# Redesigning an Antibody Fv Against an Enterococcus FeS Cluster Biogenesis Domain-Containing Protein

The target is an FeS cluster biogenesis domain-containing protein from Enterococcus; its sequence may be one domain of the whole: MLTLEISPEVAKKITDFKGPNERILLDHEDGQGPFVDHAISCQLNPNFSLLFVDQTYTDAELSDYKLKVETNIGPIFLKESATRLLDQDNRLVIEPTYKRVQLKSDGGILAQDIAFVKKSKDTIRG

The starting antibody Fv, with each chain numbered sequentially: VH: QVQLKQSDAELVKPGASVKISCKASGYIFIDYRIHWVKQKPEQGLDWIGYIFPYNGKAKYNEKFKDKVTLTADKSSSTASMHLNSLTSEDSAVYFCKRGSSRNGYWGQGTTLTVSS VL: DILMTQSHKFMSTSVGDRVSITCKASQDVSYLLAWYQQKPGRSPKVLIYSADLRHTGVPDRFTGSGSGTDFTLTISNVQSEDLTDYFCQQTFNRPLTFGVGTKLELK

Structure prediction before any mutation:
């Protein structure tokens, strides 16, 4: 089973950022789903973000995130196409110089700077 | 340049134990797992397991867990595989490899011959 | 354990031909599938990772395709140096199992 280990430092950042009843997605741009950014899909280096999605999004709208990965802090969901960009054993860690969240594996650094992003249809809250 | 240099071929008697080593160079040893693979003549490849030098933890294919012990020595950048209670079924070429398939770094192989 | 089946142990071809080698997984492995080439007496060499991504330095005549359970390595314009062994490996779930291999031979 594909695995994702969350370092204690990243787990704290997630806990501090996460609101109640949010689902956590490890997202990348593949042209699928409700969070597509067509400007980014122009074949640059793939990037990942952690999306914290509230209940204004339905299960049907999130159906592309069908790959469930159990982590030390609970489930995180991915699109199946993410497996092209990941290895079997993956980790979220803090790089020591700038304290950025990195996605790493035995293939090296898979993503340099993982953004934490809230997703809600209630956009007037910012 | 990443290199994995394995120890020389071994000829041993049944019932003995052997240690096959894999000396890593050209990268930060603790950043990557070292996998071990068995290949018998004219047969496929069997994944044995890996050792993660960062924390010293190993994962084993259940098929090999009573046969094999994997270790890593950070100070010498060397991963080792210990095989016990050798039989003729253990005669094979053994490879170490660094990390995932995206990084294609394999040792040269170590031939183990178990013969009475 | 996930069984990886390469249905042909031997395949005959000629230089310049197009050949396709198949690999089937007993369970869904998504895209976590690699293809290796191995010449006699040598270590395996990765050709394709993540089902269809060509490793650095691998000629573009080698193409991987498929996902889930059915995977194909296609060699277009076969060269004499391509007449050797090929095998797949799933990297989705431990143990990380290999196919038994397909030997590509001169017709």
């Amino acid at each position: 089973m594909l695995t994702l280990e969350i370092s204690p430092e990243v787990a704290k950042k997630i806990t501090d950022f996460k609101g109640p009843n949010e689902r956590i997605l490890l997202d990348h741009e593949d042209g699928q789903g409700p969070f597509v950014d067509h400007a980014i899909s122009c074949q640059l280096n793939p990037n990942f973000s952690l999306l914290f999605v509230d209940q204004t999004y339905t299960d049907a709208e999130l159906s592309d995130y069908k790959l469930k990965v159990e982590t030390n802090i609970g489930p995180i969901f991915l699109k199946e196409s993410a497996t092209r960009l990941l290895d079997q054993d993956n980790r979220l860690v803090i790089e020591p110089t700038y304290k950025r969240v990195q996605l790493k594996s035995d293939g090296g650094i898979l993503a340099q700077d993982i953004a934490f992003v809230k997703k809600s249809k209630d956009t007037i809250r910012g | 340049q990443v290199q994995l240099k394995q120890s020389d071929a071994e000829l041993v008697k049944p019932g003995a134990s052997v240690k096959i080593s894999c000396k890593a160079s050209g990268y930060i040893f603790i950043d990557y797992r070292i996998h071990w693979v068995k290949q018998k003549p004219e047969q496929g490849l069997d994944w044995i397991g890996y050792i993660f030098p960062y924390n010293g933890k190993a994962k084993y294919n259940e098929k090999f867990k009573d046969k094999v012990t994997l270790t890593a020595d950070k100070s010498s950048s060397t991963a080792s595989m210990h095989l016990n209670s050798l039989t003729s079924e253990d005669s094979a070429v053994y490879f170490c490899k660094r990390g995932s398939s995206r990084n294609g770094y394999w040792g040269q192989g170590t031939t183990l011959t178990v013969s009475s | 354990d996930i069984l990886m089946t390469q249905s042909h142990k031997f395949m005959s071809t000629s230089v310049g031909d197009r050949v396709s080698i198949t690999c089937k997984a007993s369970q869904d492995v998504s895209y976590l599938l690699a293809w290796y080439q191995q010449k006699p007496g040598r270590s395996p060499k990765v050709l394709i990772y993540s089902a269809d991504l060509r490793h650095t330095g691998v000629p573009d005549r080698f193409t991987g395709s498929g996902s889930g359970t059915d995977f194909t390595l296609t060699i277009s314009n076969v060269q004499s140096e391509d007449l050797t062994d090929y095998f797949c490996q799933q990297t989705f779930n431990r143990p990380l199992t290999f196919g038994v291999g397909t030997k590509l031979e001169l017709k």

Everything below, structures and outcomes alike, was computed by a structural model; the effects are likely, but none has been measured.

## Heavy-chain R33L / light-chain S30M

This design came out behind in the prediction, so the starting design remained the best design so far. Heavy-chain R33, in CDR-H1, had packed on target D89 and D106 and formed salt bridges with both, despite sitting near the like-charged R91. Light-chain S30, in CDR-L1, had hydrogen-bonded to target E80 and T83. The model gave no reliable placement for either new side chain. A likely reason is that leucine, being uncharged and greasy, cannot pair with two acids, though S30M may have contributed to the loss.

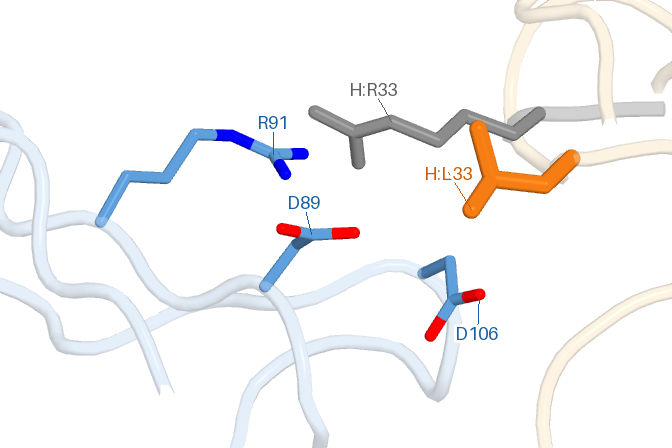
Heavy-chain R33L, with the old side chain in gray, the new one in orange and target residues D89, R91 and D106 in blue. Each close-up shows one of several predicted models, with close polar atoms joined by dashes; the description keeps to bonds found in a majority of the models.

## Heavy-chain R33T / light-chain S30R / light-chain D52S

Together these changes were predicted to be severely damaging, and none was kept. R33 was again the residue facing target D89 and D106, and threonine is short and neutral. In CDR-L2, light-chain D52 had made a salt bridge with target R84, which serine has no charge to replace. S30R put a bulky, charged side chain where a small serine had bonded to E80 and T83. The new contacts could not be modelled with confidence. Lost charge pairing probably mattered, but the three effects cannot be separated.

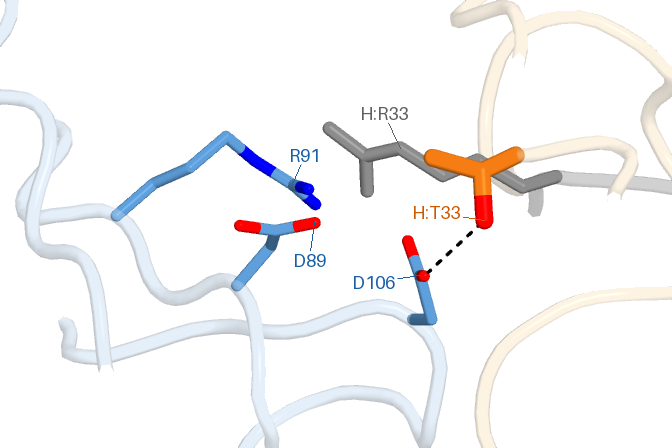
Heavy-chain R33T beside target residues D89, R91 and D106.

## Heavy-chain Y32N / heavy-chain H35R / heavy-chain S100R

This was a far poorer predicted binder than the best design so far, which stayed unchanged. In CDR-H1, heavy-chain Y32 had packed on target D106, while H35 had made only slight contact with that residue. In CDR-H3, heavy-chain S100 had hydrogen-bonded to target D87 and packed on D87 and D106. No dependable position emerged for the three replacements. Two added arginines might seem suited to an acidic patch, but their bulk may not have fitted where smaller side chains had been. That is an inference about the set, not about any one change.

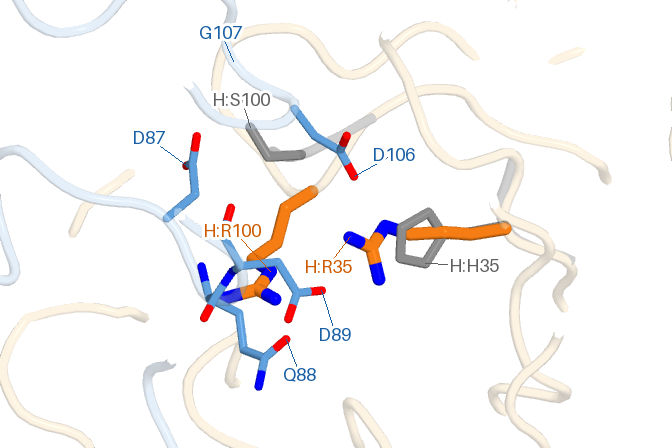
Heavy-chain S100R and H35R, the variant laid onto the earlier design's pose, with target residues D87, Q88, D89, D106 and G107.

## Heavy-chain R102K / light-chain L96F

The prediction was a large loss, and the design was set aside. Heavy-chain R102, in CDR-H3, had done several jobs at once: its side chain hydrogen-bonded to the backbone of target R84, L85 and L86, made a salt bridge with D87, and packed on L85, D87 and L110. Light-chain L96, in CDR-L3, had only grazed target Q88. Neither new residue was placed reliably. Lysine keeps the positive charge but has fewer hydrogen-bonding groups than arginine, which may be why charge alone was not enough. L96F could also have contributed.

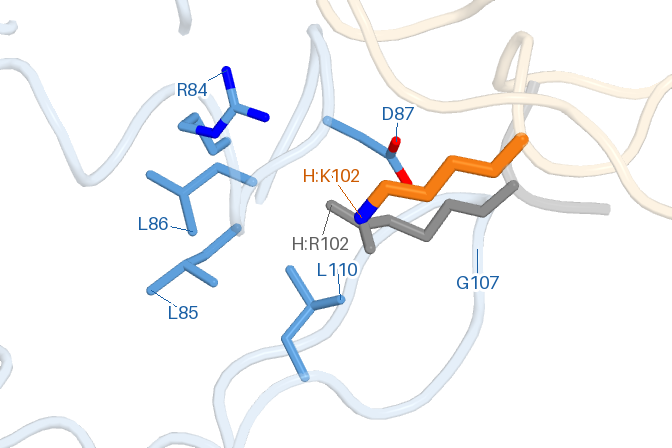
Heavy-chain R102K beside target residues R84, L85, L86, D87, G107 and L110.

## Heavy-chain N103D / light-chain Y31I

This design ranked level with the best design so far, and so was not carried forward. Heavy-chain N103, in CDR-H3, had touched target D106 and G107 only lightly, and D103 held no lasting contact. Light-chain Y31, in CDR-L1, had packed on target E80, S81, T83 and R84, with a backbone hydrogen bond to T83; I31 packed on T83 and R84 alone. Elsewhere, heavy-chain S100 lost its packing on D106, and R102 lost its hydrogen bonds to the backbone of R84 and L85. The contacts do not explain why so many losses left the ranking unmoved.

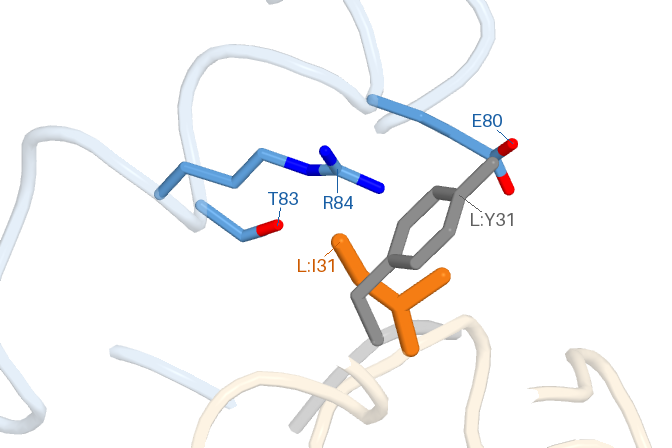
Light-chain Y31I, the old binder laid onto the new pose, with target residues E80, T83 and R84.

## Light-chain D52E / light-chain F92M

The pair was predicted to be tolerated, with no real gain or loss, and the best design so far stood. E52 kept the salt bridge that D52 had made with target R84, as expected from another acidic side chain. In CDR-L3, light-chain F92 had formed a backbone-to-backbone hydrogen bond with target M1. M92 formed one with L2 instead, and also packed on L2. One plausible reading is that both positions kept the essentials of their interactions.

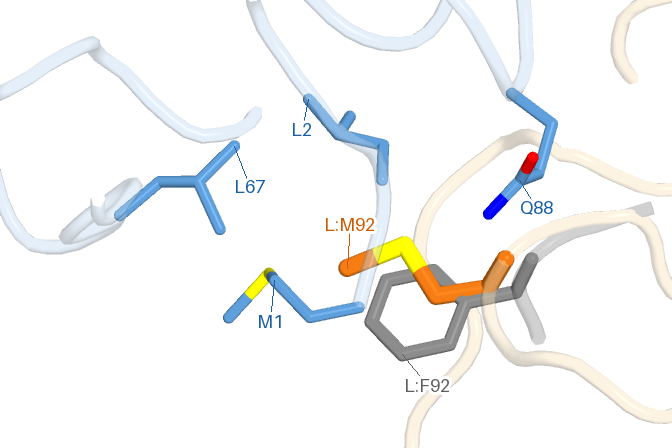
Light-chain F92M beside target residues M1, L2, L67 and Q88.

## Heavy-chain R102T / light-chain R94N

This design ranked far lower and was dropped. R102 was the heavy-chain residue that had bonded to the backbone of target R84, L85 and L86 and paired with D87. Light-chain R94, in CDR-L3, had made a salt bridge with target D89. The model could not settle on a pose for T102 or N94. Both changes swapped a long, positive side chain for a shorter, neutral one, which probably cost charge pairing with the target's acids. How the loss divides between them is unknown.

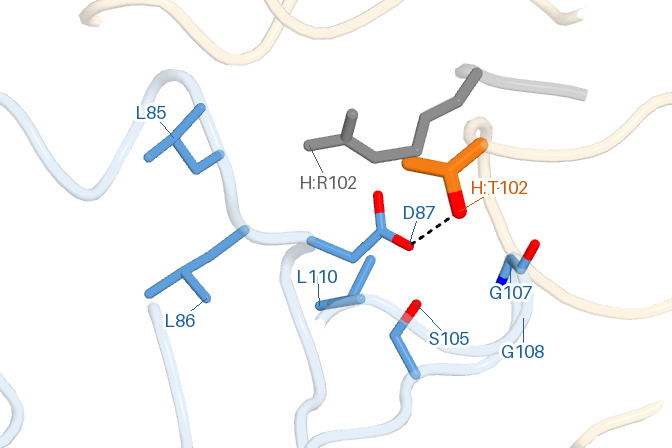
Heavy-chain R102T beside target residues L85, L86, D87, S105, G107, G108 and L110.

## Light-chain L32M / light-chain T91V

This design came out ahead in the prediction and became the best design so far, with both changes carried forward. Light-chain L32, in CDR-L1, had packed on target T83 and D87; M32 kept both contacts and added Q88. In CDR-L3, T91 had brushed against Q88, and V91 did no more. Methionine's longer, flexible side chain may have allowed the wider reach, but the two changes were made together, so the gain cannot be credited to either alone.

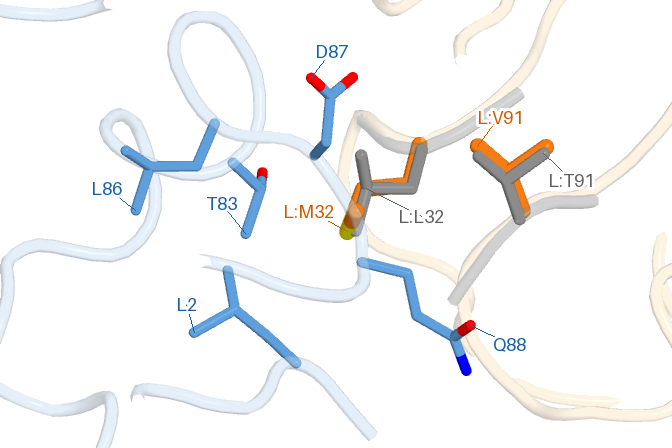
Light-chain L32M and T91V beside target residues L2, T83, L86, D87 and Q88.

## Heavy-chain R33E / heavy-chain N103I / light-chain Y31D

A large predicted loss followed, and the best design so far was retained. R33 still paired with target D89 and D106. Heavy-chain N103 now hydrogen-bonded to the backbone of D106, and light-chain Y31 packed on S81 and R84, with its backbone bonded to T83. None of the replacements had a trustworthy placement. R33E reversed the charge facing two acids, so repulsion is a reasonable suspect, although the other two changes may have added to the damage.

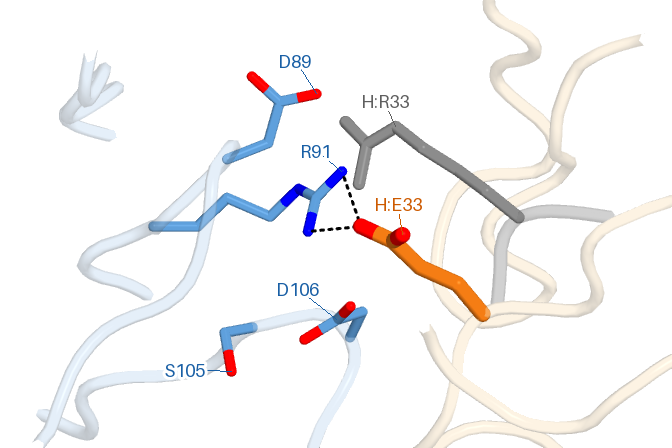
Heavy-chain R33E beside target residues D89, R91, S105 and D106.

## Light-chain Y31Q / light-chain S50W

The combination was a much poorer predicted binder and was not kept. Q31 made only faint contact with target R84, losing Y31's packing and its backbone bond to T83. In CDR-L2, S50 had packed on R84 and hydrogen-bonded to its backbone; W50 instead packed on T83, L86 and D87 and bonded to the backbone of L86. Meanwhile, heavy-chain Y50 lost its hydrogen bond to D89, and heavy-chain R102 its salt bridge with D87. Tryptophan's bulk may have disturbed neighboring contacts, so its own new ones did not compensate.

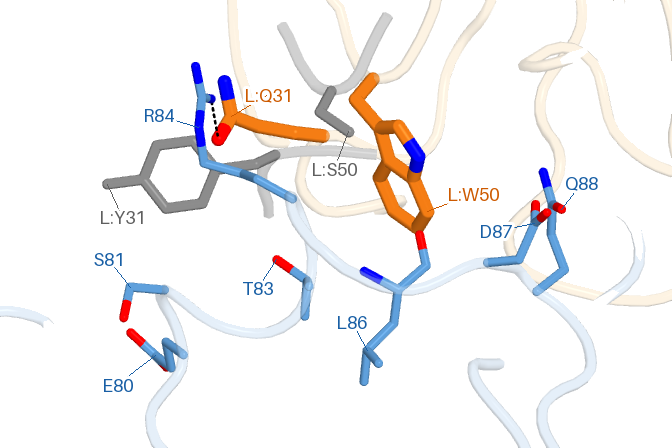
Light-chain S50W and Y31Q beside target residues E80, S81, T83, R84, L86, D87 and Q88.

## Heavy-chain R33L / light-chain Y31W

This design ranked far lower, leaving the best design so far in place. R33L removed the positive charge facing target D89 and D106, while Y31W replaced one aromatic side chain with a larger one where Y31 had packed on S81 and R84. Neither new residue could be positioned with confidence. The missing charge is a likely contributor, but the larger ring at position 31 may also have been hard to fit.

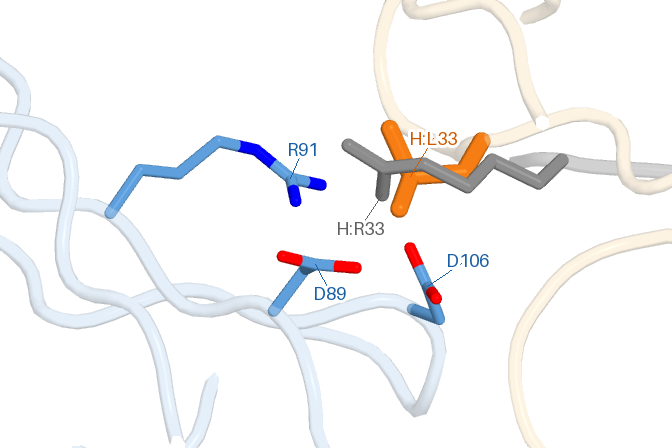
Heavy-chain R33L beside target residues D89, R91 and D106.

## Heavy-chain Y54S / heavy-chain G56D / light-chain F92Y

These changes were predicted to be advantageous together, and all three entered the new best design so far. Heavy-chain residues 54 and 56, in CDR-H2, made no lasting contact with the target before or after. Light-chain Y92 kept the backbone-to-backbone hydrogen bond with target M1 but lost F92's backbone bond to Q88. These contacts do not account for the gain, and nothing here shows which change produced it.

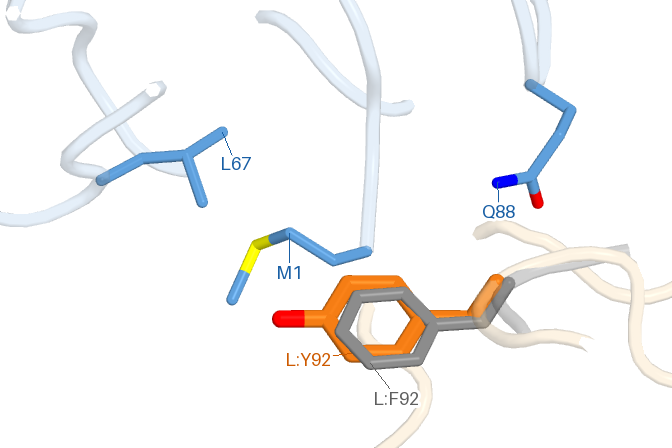
Light-chain F92Y beside target residues M1, L67 and Q88.

## Heavy-chain G104D / light-chain R94Y

This design was a better predicted binder, so both changes were carried forward. Heavy-chain position 104, in CDR-H3, had no stable target contact as either glycine or aspartate. Light-chain R94 had made a salt bridge with target D89. Y94 gave that up, but hydrogen-bonded to D89 and packed on both Q88 and D89. Tyrosine's mix of an aromatic ring and a polar hydroxyl probably suits this spot, though G104D cannot be excluded as a source of the gain.

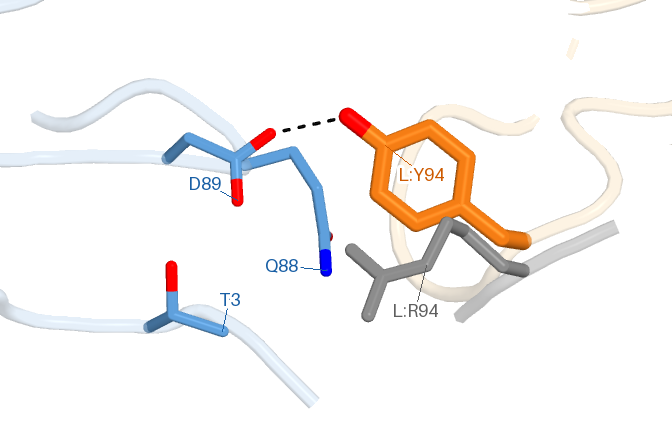
Light-chain R94Y beside target residues T3, Q88 and D89.

## Heavy-chain R102F / light-chain Y94W

The prediction was a large loss, and neither change was kept. F102 packed on target L86, D87, G107 and L110, but R102's salt bridge with D87 and its hydrogen bonds to the backbone of R84, L85 and L86 were gone. W94 still packed on Q88, but lost both contacts with D89. Heavy-chain S100 also stopped packing on D106, and light-chain Y92 lost its backbone bond to Q88. Greasy packing probably could not replace the lost polar interactions.

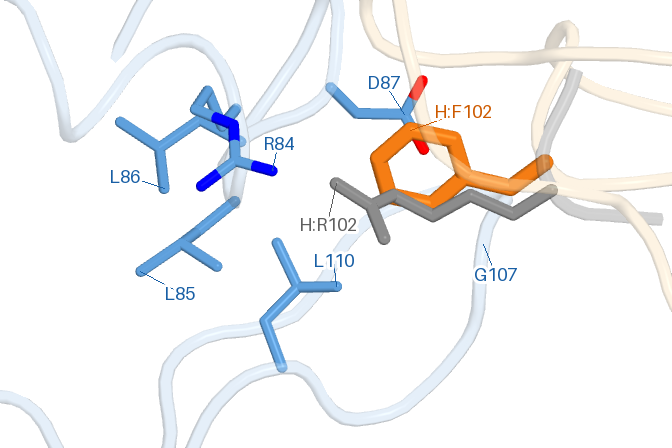
Heavy-chain R102F beside target residues R84, L85, L86, D87, G107 and L110.

## The final design

The overall best design combined light-chain L32M, T91V, F92Y and R94Y with heavy-chain Y54S, G56D and G104D. It ranked far higher than the starting design in the prediction, and its modelled interface was confident.

The final sequence: VH: QVQLKQSDAELVKPGASVKISCKASGYIFIDYRIHWVKQKPEQGLDWIGYIFPSNDKAKYNEKFKDKVTLTADKSSSTASMHLNSLTSEDSAVYFCKRGSSRNDYWGQGTTLTVSS VL: DILMTQSHKFMSTSVGDRVSITCKASQDVSYMLAWYQQKPGRSPKVLIYSADLRHTGVPDRFTGSGSGTDFTLTISNVQSEDLTDYFCQQVYNYPLTFGVGTKLELK

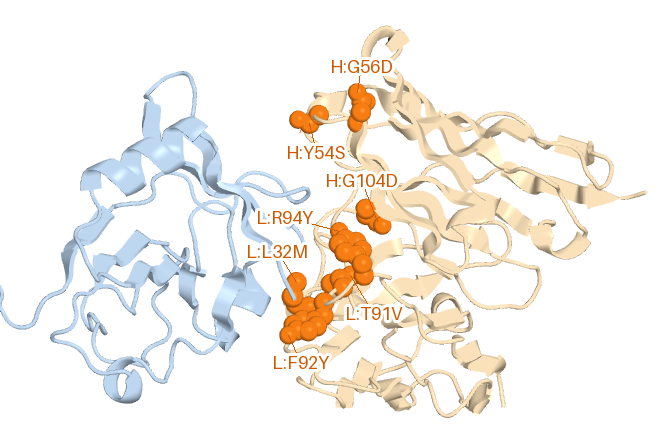
The whole final complex, with the target in pale blue, the binder in pale orange and the side chains that differ from the start as orange spheres.

## What this target wants from a binder

The predictions favor arginine at two heavy-chain positions. R33 faces target D89 and D106, and every design that replaced it with leucine, threonine or glutamate ranked lower. R102 joins D87 to the backbone of R84, L85 and L86; lysine, threonine and phenylalanine all accompanied large losses. Other changes were always present, but the pattern favors keeping both arginines.

On the light chain, an acid at position 52 suits target R84: glutamate was tolerated, while serine appeared in a much poorer design. Small, polar serines at 30 and 50 are the safer choice, since bulkier replacements came only in losing combinations. Y31 is less clear: isoleucine was tolerated, but aspartate, glutamine and tryptophan all appeared in designs that ranked far lower.

Methionine at light-chain 32 and tyrosine at 94 look promising near Q88 and D89, although each arrived with a partner. Position 92 accepted methionine and tyrosine, perhaps because its main contact runs through the backbone. Above all, the predictions advise against giving up charge pairing and hydrogen bonds for greasy bulk.